# Nanobody substitutions at a helix and strand of CobE

The nanobody covered a patch of the Pseudomonas cobalamin biosynthesis protein CobE made up of a largely nonpolar helix face, a neighbouring strand and the surrounding loops. All structures and binding effects described here were model predictions, and experiments might show something different.

Target sequence: MPDPVIIAGLGCRRGCTAAELHELLEKTLEQFALPLSALDGLASSTRKRGEAGLLQLAAGLGLPLDFYTAEQLMPYESQLSEGSEFVRELTGAASVAEASALAGAVERTGRSASLLCRKRRSTAATLAIARA

Starting nanobody: DVQLVESGGGLVQPGGSLRLSCAASGDTSNILLMGWYRQAPGKQRELVATIAIGGDTNYADSVKGRFTISRDNAKNTVYLQMNSLRPEDTAVYYCNAIGQGPGRRLTEYWGQGTLVTVSS

At the start, binder Leu33 in CDR1 and Ile98 and Leu106 in CDR3 gathered around Leu55 of the target helix. Binder Tyr37 and Glu108 hydrogen-bonded to target Gln56. Along the strand, binder Gln100 and Arg104 bonded to the backbone of target Leu65, and Arg104 formed a salt bridge with target Asp66. Each mutant was built on and compared with the reference, meaning the best design up to that point.

## 1. Ala52→Gly + Ile53→Ser

In the binder's CDR2, Ala52 grazed target Gly50, while Ile53 had no lasting contact. The mutant was predicted to bind better and became the reference. Neither new residue touched the target consistently, so the contacts did not explain the gain or show which substitution mattered.

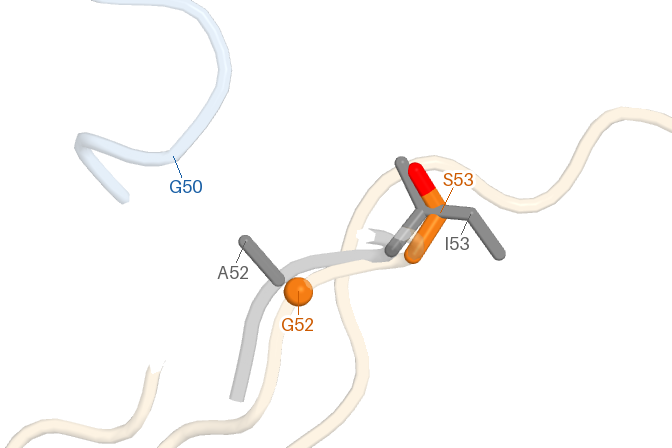
Ala52→Gly + Ile53→Ser near target Gly50, with old side chains gray, new ones orange and target residues blue. These views use one predicted model apiece and draw its polar contacts as dashes; a bond that most other predictions lack is treated as absent in the text.

## 2. Leu32→Phe + Gly103→Leu

Leu32 in CDR1 lightly touched target Leu55, and Gly103 in CDR3 brushed target Pro64. With both replaced, the nanobody was predicted to bind far worse. It could not be placed reliably on the target. Added bulk may have crowded the interface, but this pair alone could not show at which position.

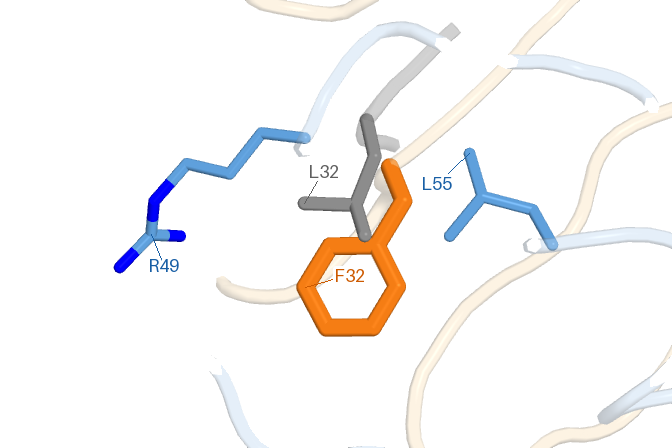
The Leu32→Phe substitution beside target Arg49 and Leu55.

## 3. Asn96→Lys

Asn96, at the base of CDR3, made only marginal contact with target Gln56. Predicted binding was far worse with lysine. Lys96 gained a hydrogen bond to Gln56, but binder Glu108 lost its hydrogen bond and packing there, and binder Ile98 also lost touch with that glutamine. The long, positive side chain probably displaced partners worth more than the bond it added.

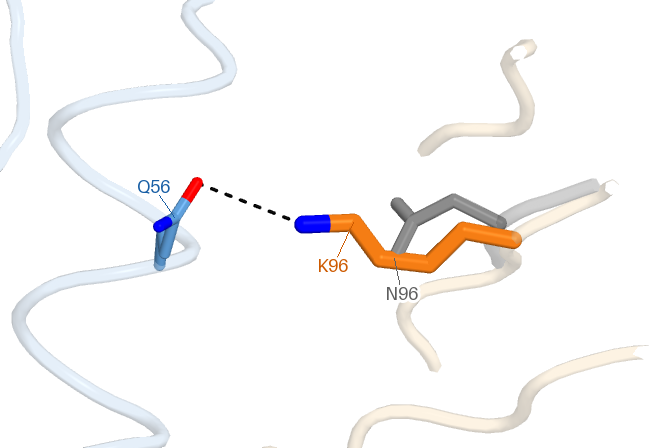
Asn96→Lys next to target Gln56.

## 4. Leu32→Phe

Binder Leu32, at the fringe of target Leu55, was now changed alone. This mutant too was predicted to bind far worse, and no dependable arrangement of the complex emerged. Phenylalanine was therefore enough to cause a large loss, perhaps because its rigid ring did not fit beside the helix. The effect of Gly103→Leu remained unknown.

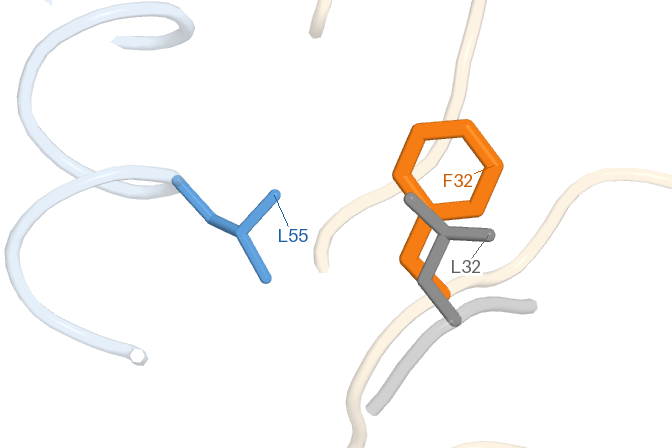
Leu32→Phe with target Leu55.

## 5. Leu106→Asp

Leu106 in CDR3 nestled among target Leu55, Ala58, Ala59 and Leu65, between helix and strand. The aspartate mutant was predicted to bind far worse. Its position on the target was uncertain. A carboxylate in this nonpolar hollow would likely have to shed water without finding a compensating partner.

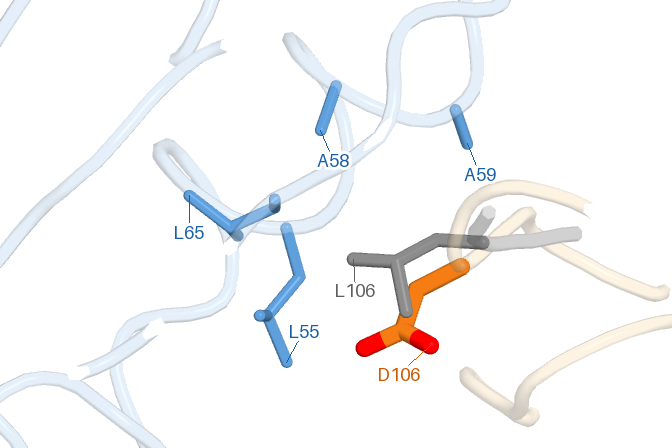
Leu106→Asp laid onto the reference pose, among target Leu55, Ala58, Ala59 and Leu65.

## 6. Ile98→Asn

Ile98 in CDR3 rested against target Leu55 and Gln56. Predicted binding stayed about the same, and the reference was kept. Asn98 still lay against Leu55, though no longer against Gln56. Apparently this position could accept a neutral polar side chain of similar size.

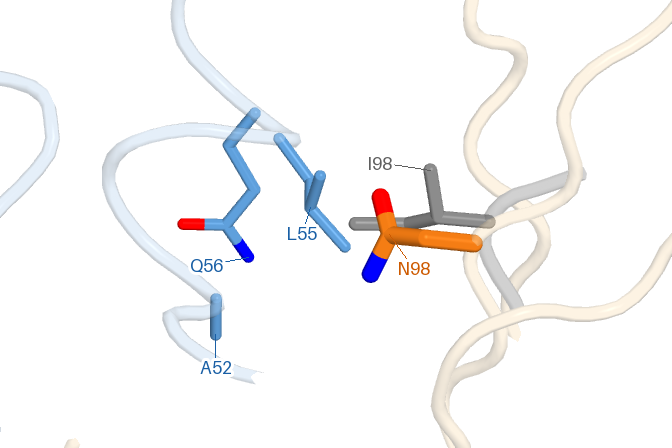
Ile98→Asn facing target Ala52, Leu55 and Gln56.

## 7. Asn58→Asp

In the reference, Asn58 of CDR2 hydrogen-bonded to target Arg14. The substitution gave a nanobody predicted to bind far worse. Asp58 formed a salt bridge with Arg14, but that arginine now also lay near the positive charge of binder Lys64. Backbone hydrogen bonds from binder Thr57 to target Arg14 and from binder Arg104 to target Leu65 disappeared. The new ion pair seemed to come at the cost of the wider fit.

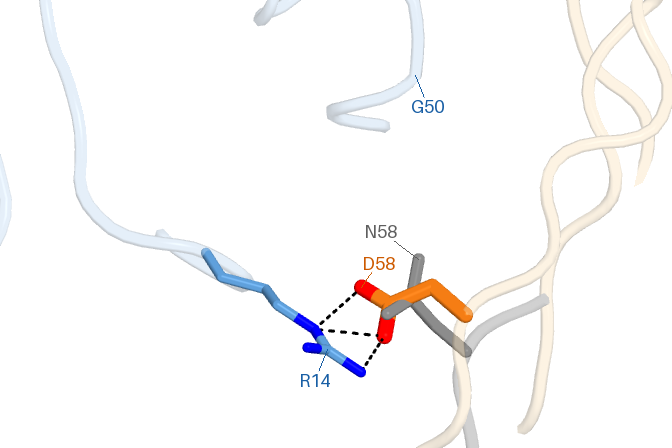
Asn58→Asp near target Arg14 and Gly50.

## 8. Asn58→Ser

The same binder asparagine, with its hydrogen bond to target Arg14, was exchanged for serine. The mutant was predicted to bind worse. Ser58 only skimmed Arg14, probably because it was too short to keep the bond.

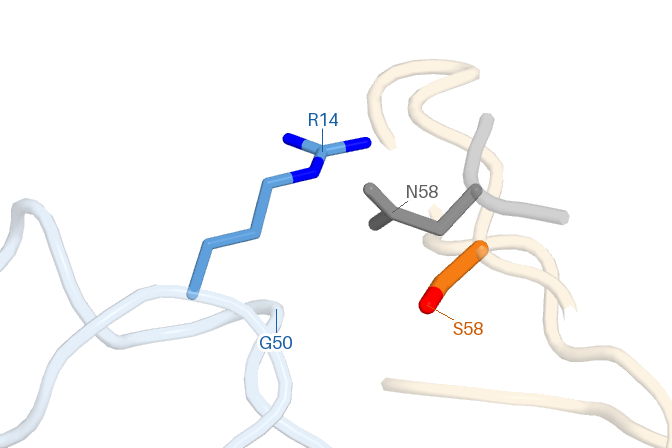
Asn58→Ser with target Arg14 and Gly50.

## 9. Leu32→Ile + Leu106→Ser

Binder Leu32 just reached target Leu55, while binder Leu106 occupied the nonpolar hollow beside it. Together the substitutions made predicted binding far worse, leaving no trustworthy model of the contacts. A small polar residue in the hollow was a plausible cause, in line with the aspartate result, but position 32 had also proved sensitive and either could have been responsible.

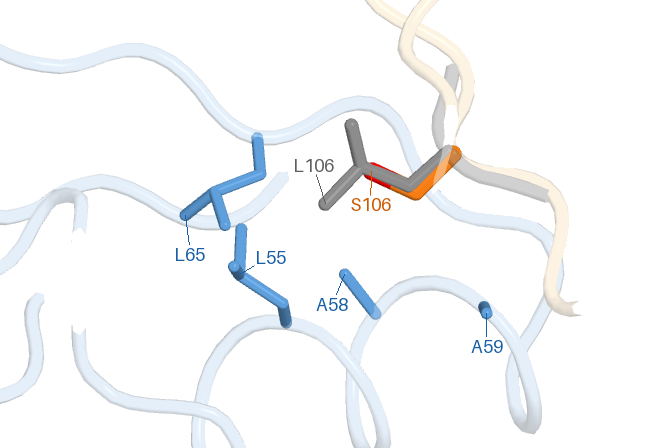
The Leu106→Ser substitution amid target Leu55, Ala58, Ala59 and Leu65.

## 10. Leu106→Val

Binder Leu106, seated against target Leu55, Ala58, Ala59 and Leu65, was shortened to valine. This version was predicted to bind better and was carried forward as the reference. Val106 kept the same partners, while neighbouring binder Arg105 came away from target Pro64. The compact, β-branched side chain may have fitted more easily or favored an extended backbone, although the contacts offered no clear explanation.

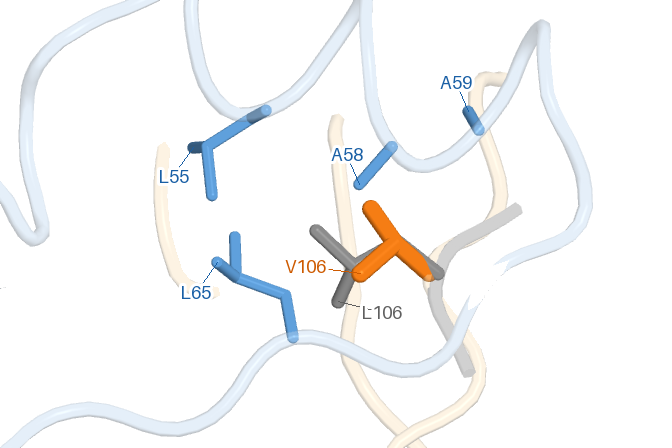
Leu106→Val among target Leu55, Ala58, Ala59 and Leu65.

## 11. Glu108→Asp

Glu108 in CDR3 lay along target Gln56 and hydrogen-bonded to it. With aspartate, the nanobody was predicted to bind far worse. No reliable placement was found. Since the charge was unchanged, the likely problem was reach: aspartate is shorter by a methylene group.

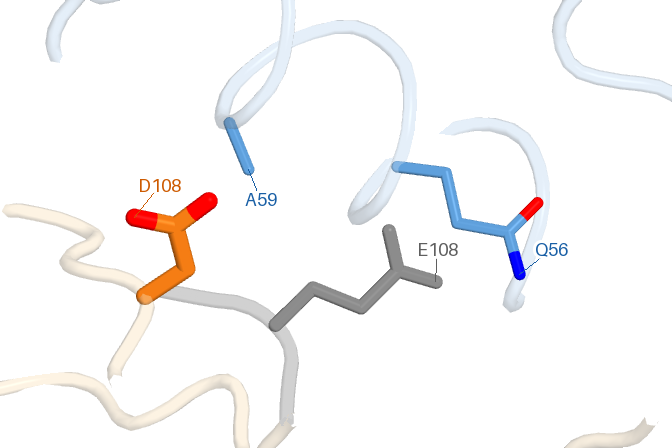
Glu108→Asp beside target Gln56 and Ala59.

## 12. Val106→Gly

Binder Val106 filled the hollow lined by target Leu55, Ala58, Ala59 and Leu65. Removing its side chain made predicted binding far worse, and the modelled complex was too uncertain to read. Glycine presumably left the hollow empty and may also have loosened CDR3.

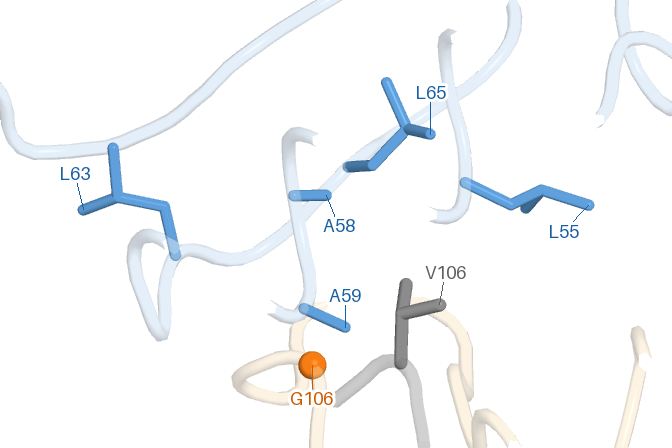
Val106→Gly with target Leu55, Ala58, Ala59, Leu63 and Leu65.

## 13. Thr50→Asp + Ile98→Val

Thr50 in CDR2 grazed target Gly50 and Ala52, and binder Ile98 leaned on target Leu55 and Gln56. The double mutant was predicted to bind far worse. Asp50 retained only a faint touch on target Ala52, and Val98 kept only Leu55. Packing was also lost between binder Leu33 and target Gly50, and between binder Asn58 and target Arg14. Because position 98 had tolerated asparagine, the new charge was the more likely culprit, but neither substitution was tested alone.

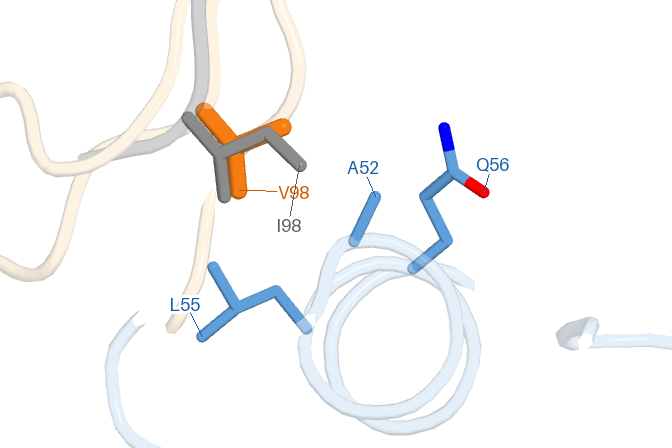
The Ile98→Val substitution facing target Ala52, Leu55 and Gln56.

## 14. Val106→Phe

An aromatic ring replaced binder Val106 in its seat on target Leu55, Ala58, Ala59 and Leu65. The prediction was for far worse binding. Phe106 kept these partners except Ala58, and binder Arg105 returned to target Pro64. However, binder Leu32 lost its packing against target Leu55, and binder Gln100 lost its hydrogen bond to the target Leu65 backbone. The ring was probably too large for a shallow hollow and shifted the surrounding loops.

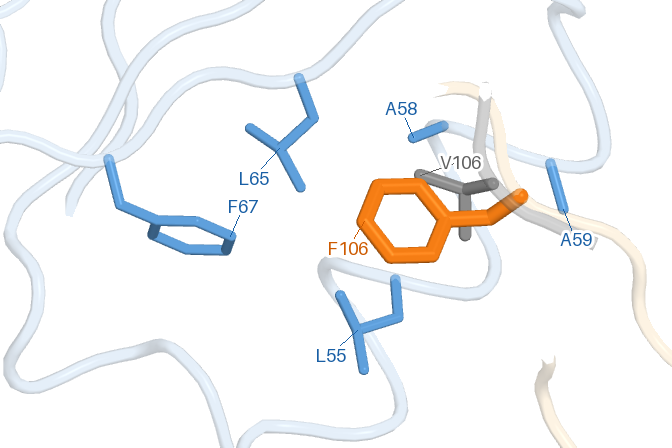
Val106→Phe near target Leu55, Ala58, Ala59, Leu65 and Phe67.

## 15. Thr107→Ala + Glu108→His

In CDR3, Thr107 brushed target Ala59, and Glu108 held target Gln56 through packing and a hydrogen bond. This mutant was predicted to bind far worse and had no well-defined position on the target. Loss of the glutamate would fit the earlier result at 108, though a contribution from Thr107→Ala could not be excluded.

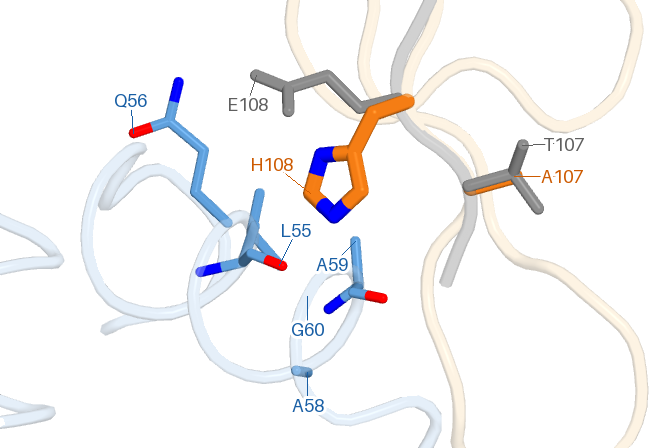
Thr107→Ala + Glu108→His laid onto the reference pose, with target Leu55, Gln56, Ala58, Ala59 and Gly60.

## 16. Asn58→Arg

Binder Asn58 rested against target Arg14 in the current reference. Arginine left predicted binding essentially unchanged and was not retained. Arg58 still lay against Arg14 and added a salt bridge to target Glu51. That attraction may have been offset by repulsion between the arginines.

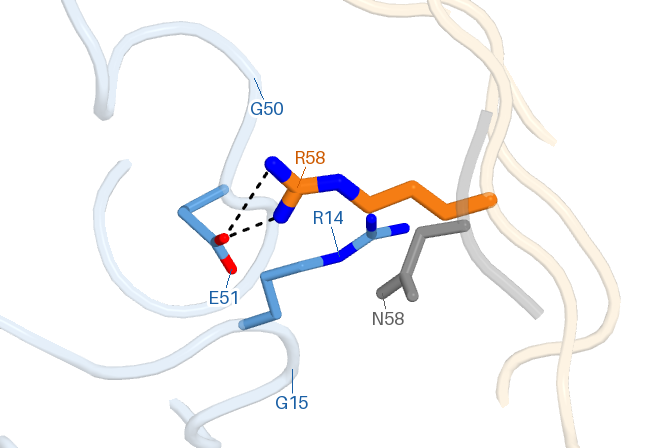
Arg14, Gly15, Gly50 and Glu51 of the target around Asn58→Arg.

## 17. Arg105→Phe

Arg105 in CDR3 had no persistent target contact in the reference. The phenylalanine mutant was predicted to bind better, making it the new reference. Phe105 settled against target Gly62, Leu63 and Pro64, the loop joining helix to strand. Aromatic rings sit well on proline and flat peptide groups, which probably accounted for the gain.

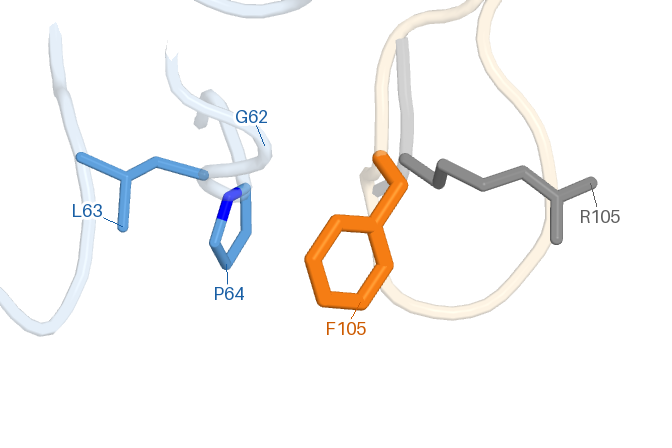
Arg105→Phe beside target Gly62, Leu63 and Pro64.

## The final design and what the target favored

Mutant 17 was the best overall. It carried Ala52→Gly + Ile53→Ser + Arg105→Phe + Leu106→Val and was predicted to bind far better than the starting nanobody, with a confidently modelled interface.

Final nanobody: DVQLVESGGGLVQPGGSLRLSCAASGDTSNILLMGWYRQAPGKQRELVATIGSGGDTNYADSVKGRFTISRDNAKNTVYLQMNSLRPEDTAVYYCNAIGQGPGRFVTEYWGQGTLVTVSS

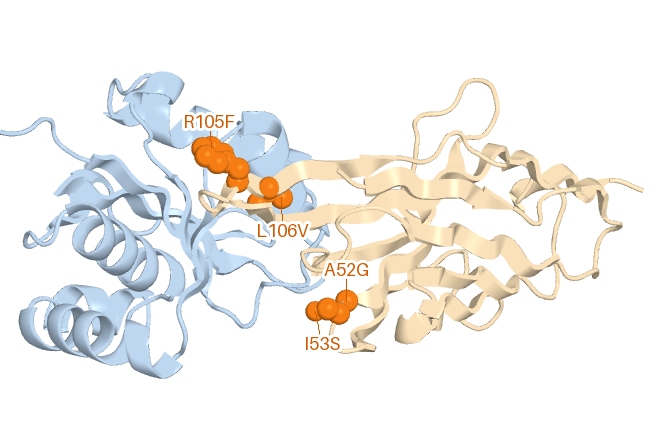
The final complex, with the target pale blue, the binder pale orange and side chains that differ from the start as orange spheres.

The predictions favored closely fitted nonpolar side chains around target Leu55. Binder position 106 did best with valine, followed by leucine, while aspartate, glycine and phenylalanine were costly. Binder Leu32, Leu33 and Ile98 completed this cluster; position 98 tolerated asparagine, whereas 32 did not tolerate phenylalanine. On the adjoining target loop, phenylalanine was preferred to arginine at binder position 105. The glycine and serine pair at binder 52 and 53 also helped, for unclear reasons.

Among polar contacts, the predictions favored keeping binder Tyr37 and a full-length glutamate at 108 on target Gln56, binder Gln100 and Arg104 along target Leu65 and Asp66, and asparagine or arginine at binder 58 against target Arg14. They argued against lysine at 96 and aspartate at 58, each of which made an attractive new contact while established ones were lost.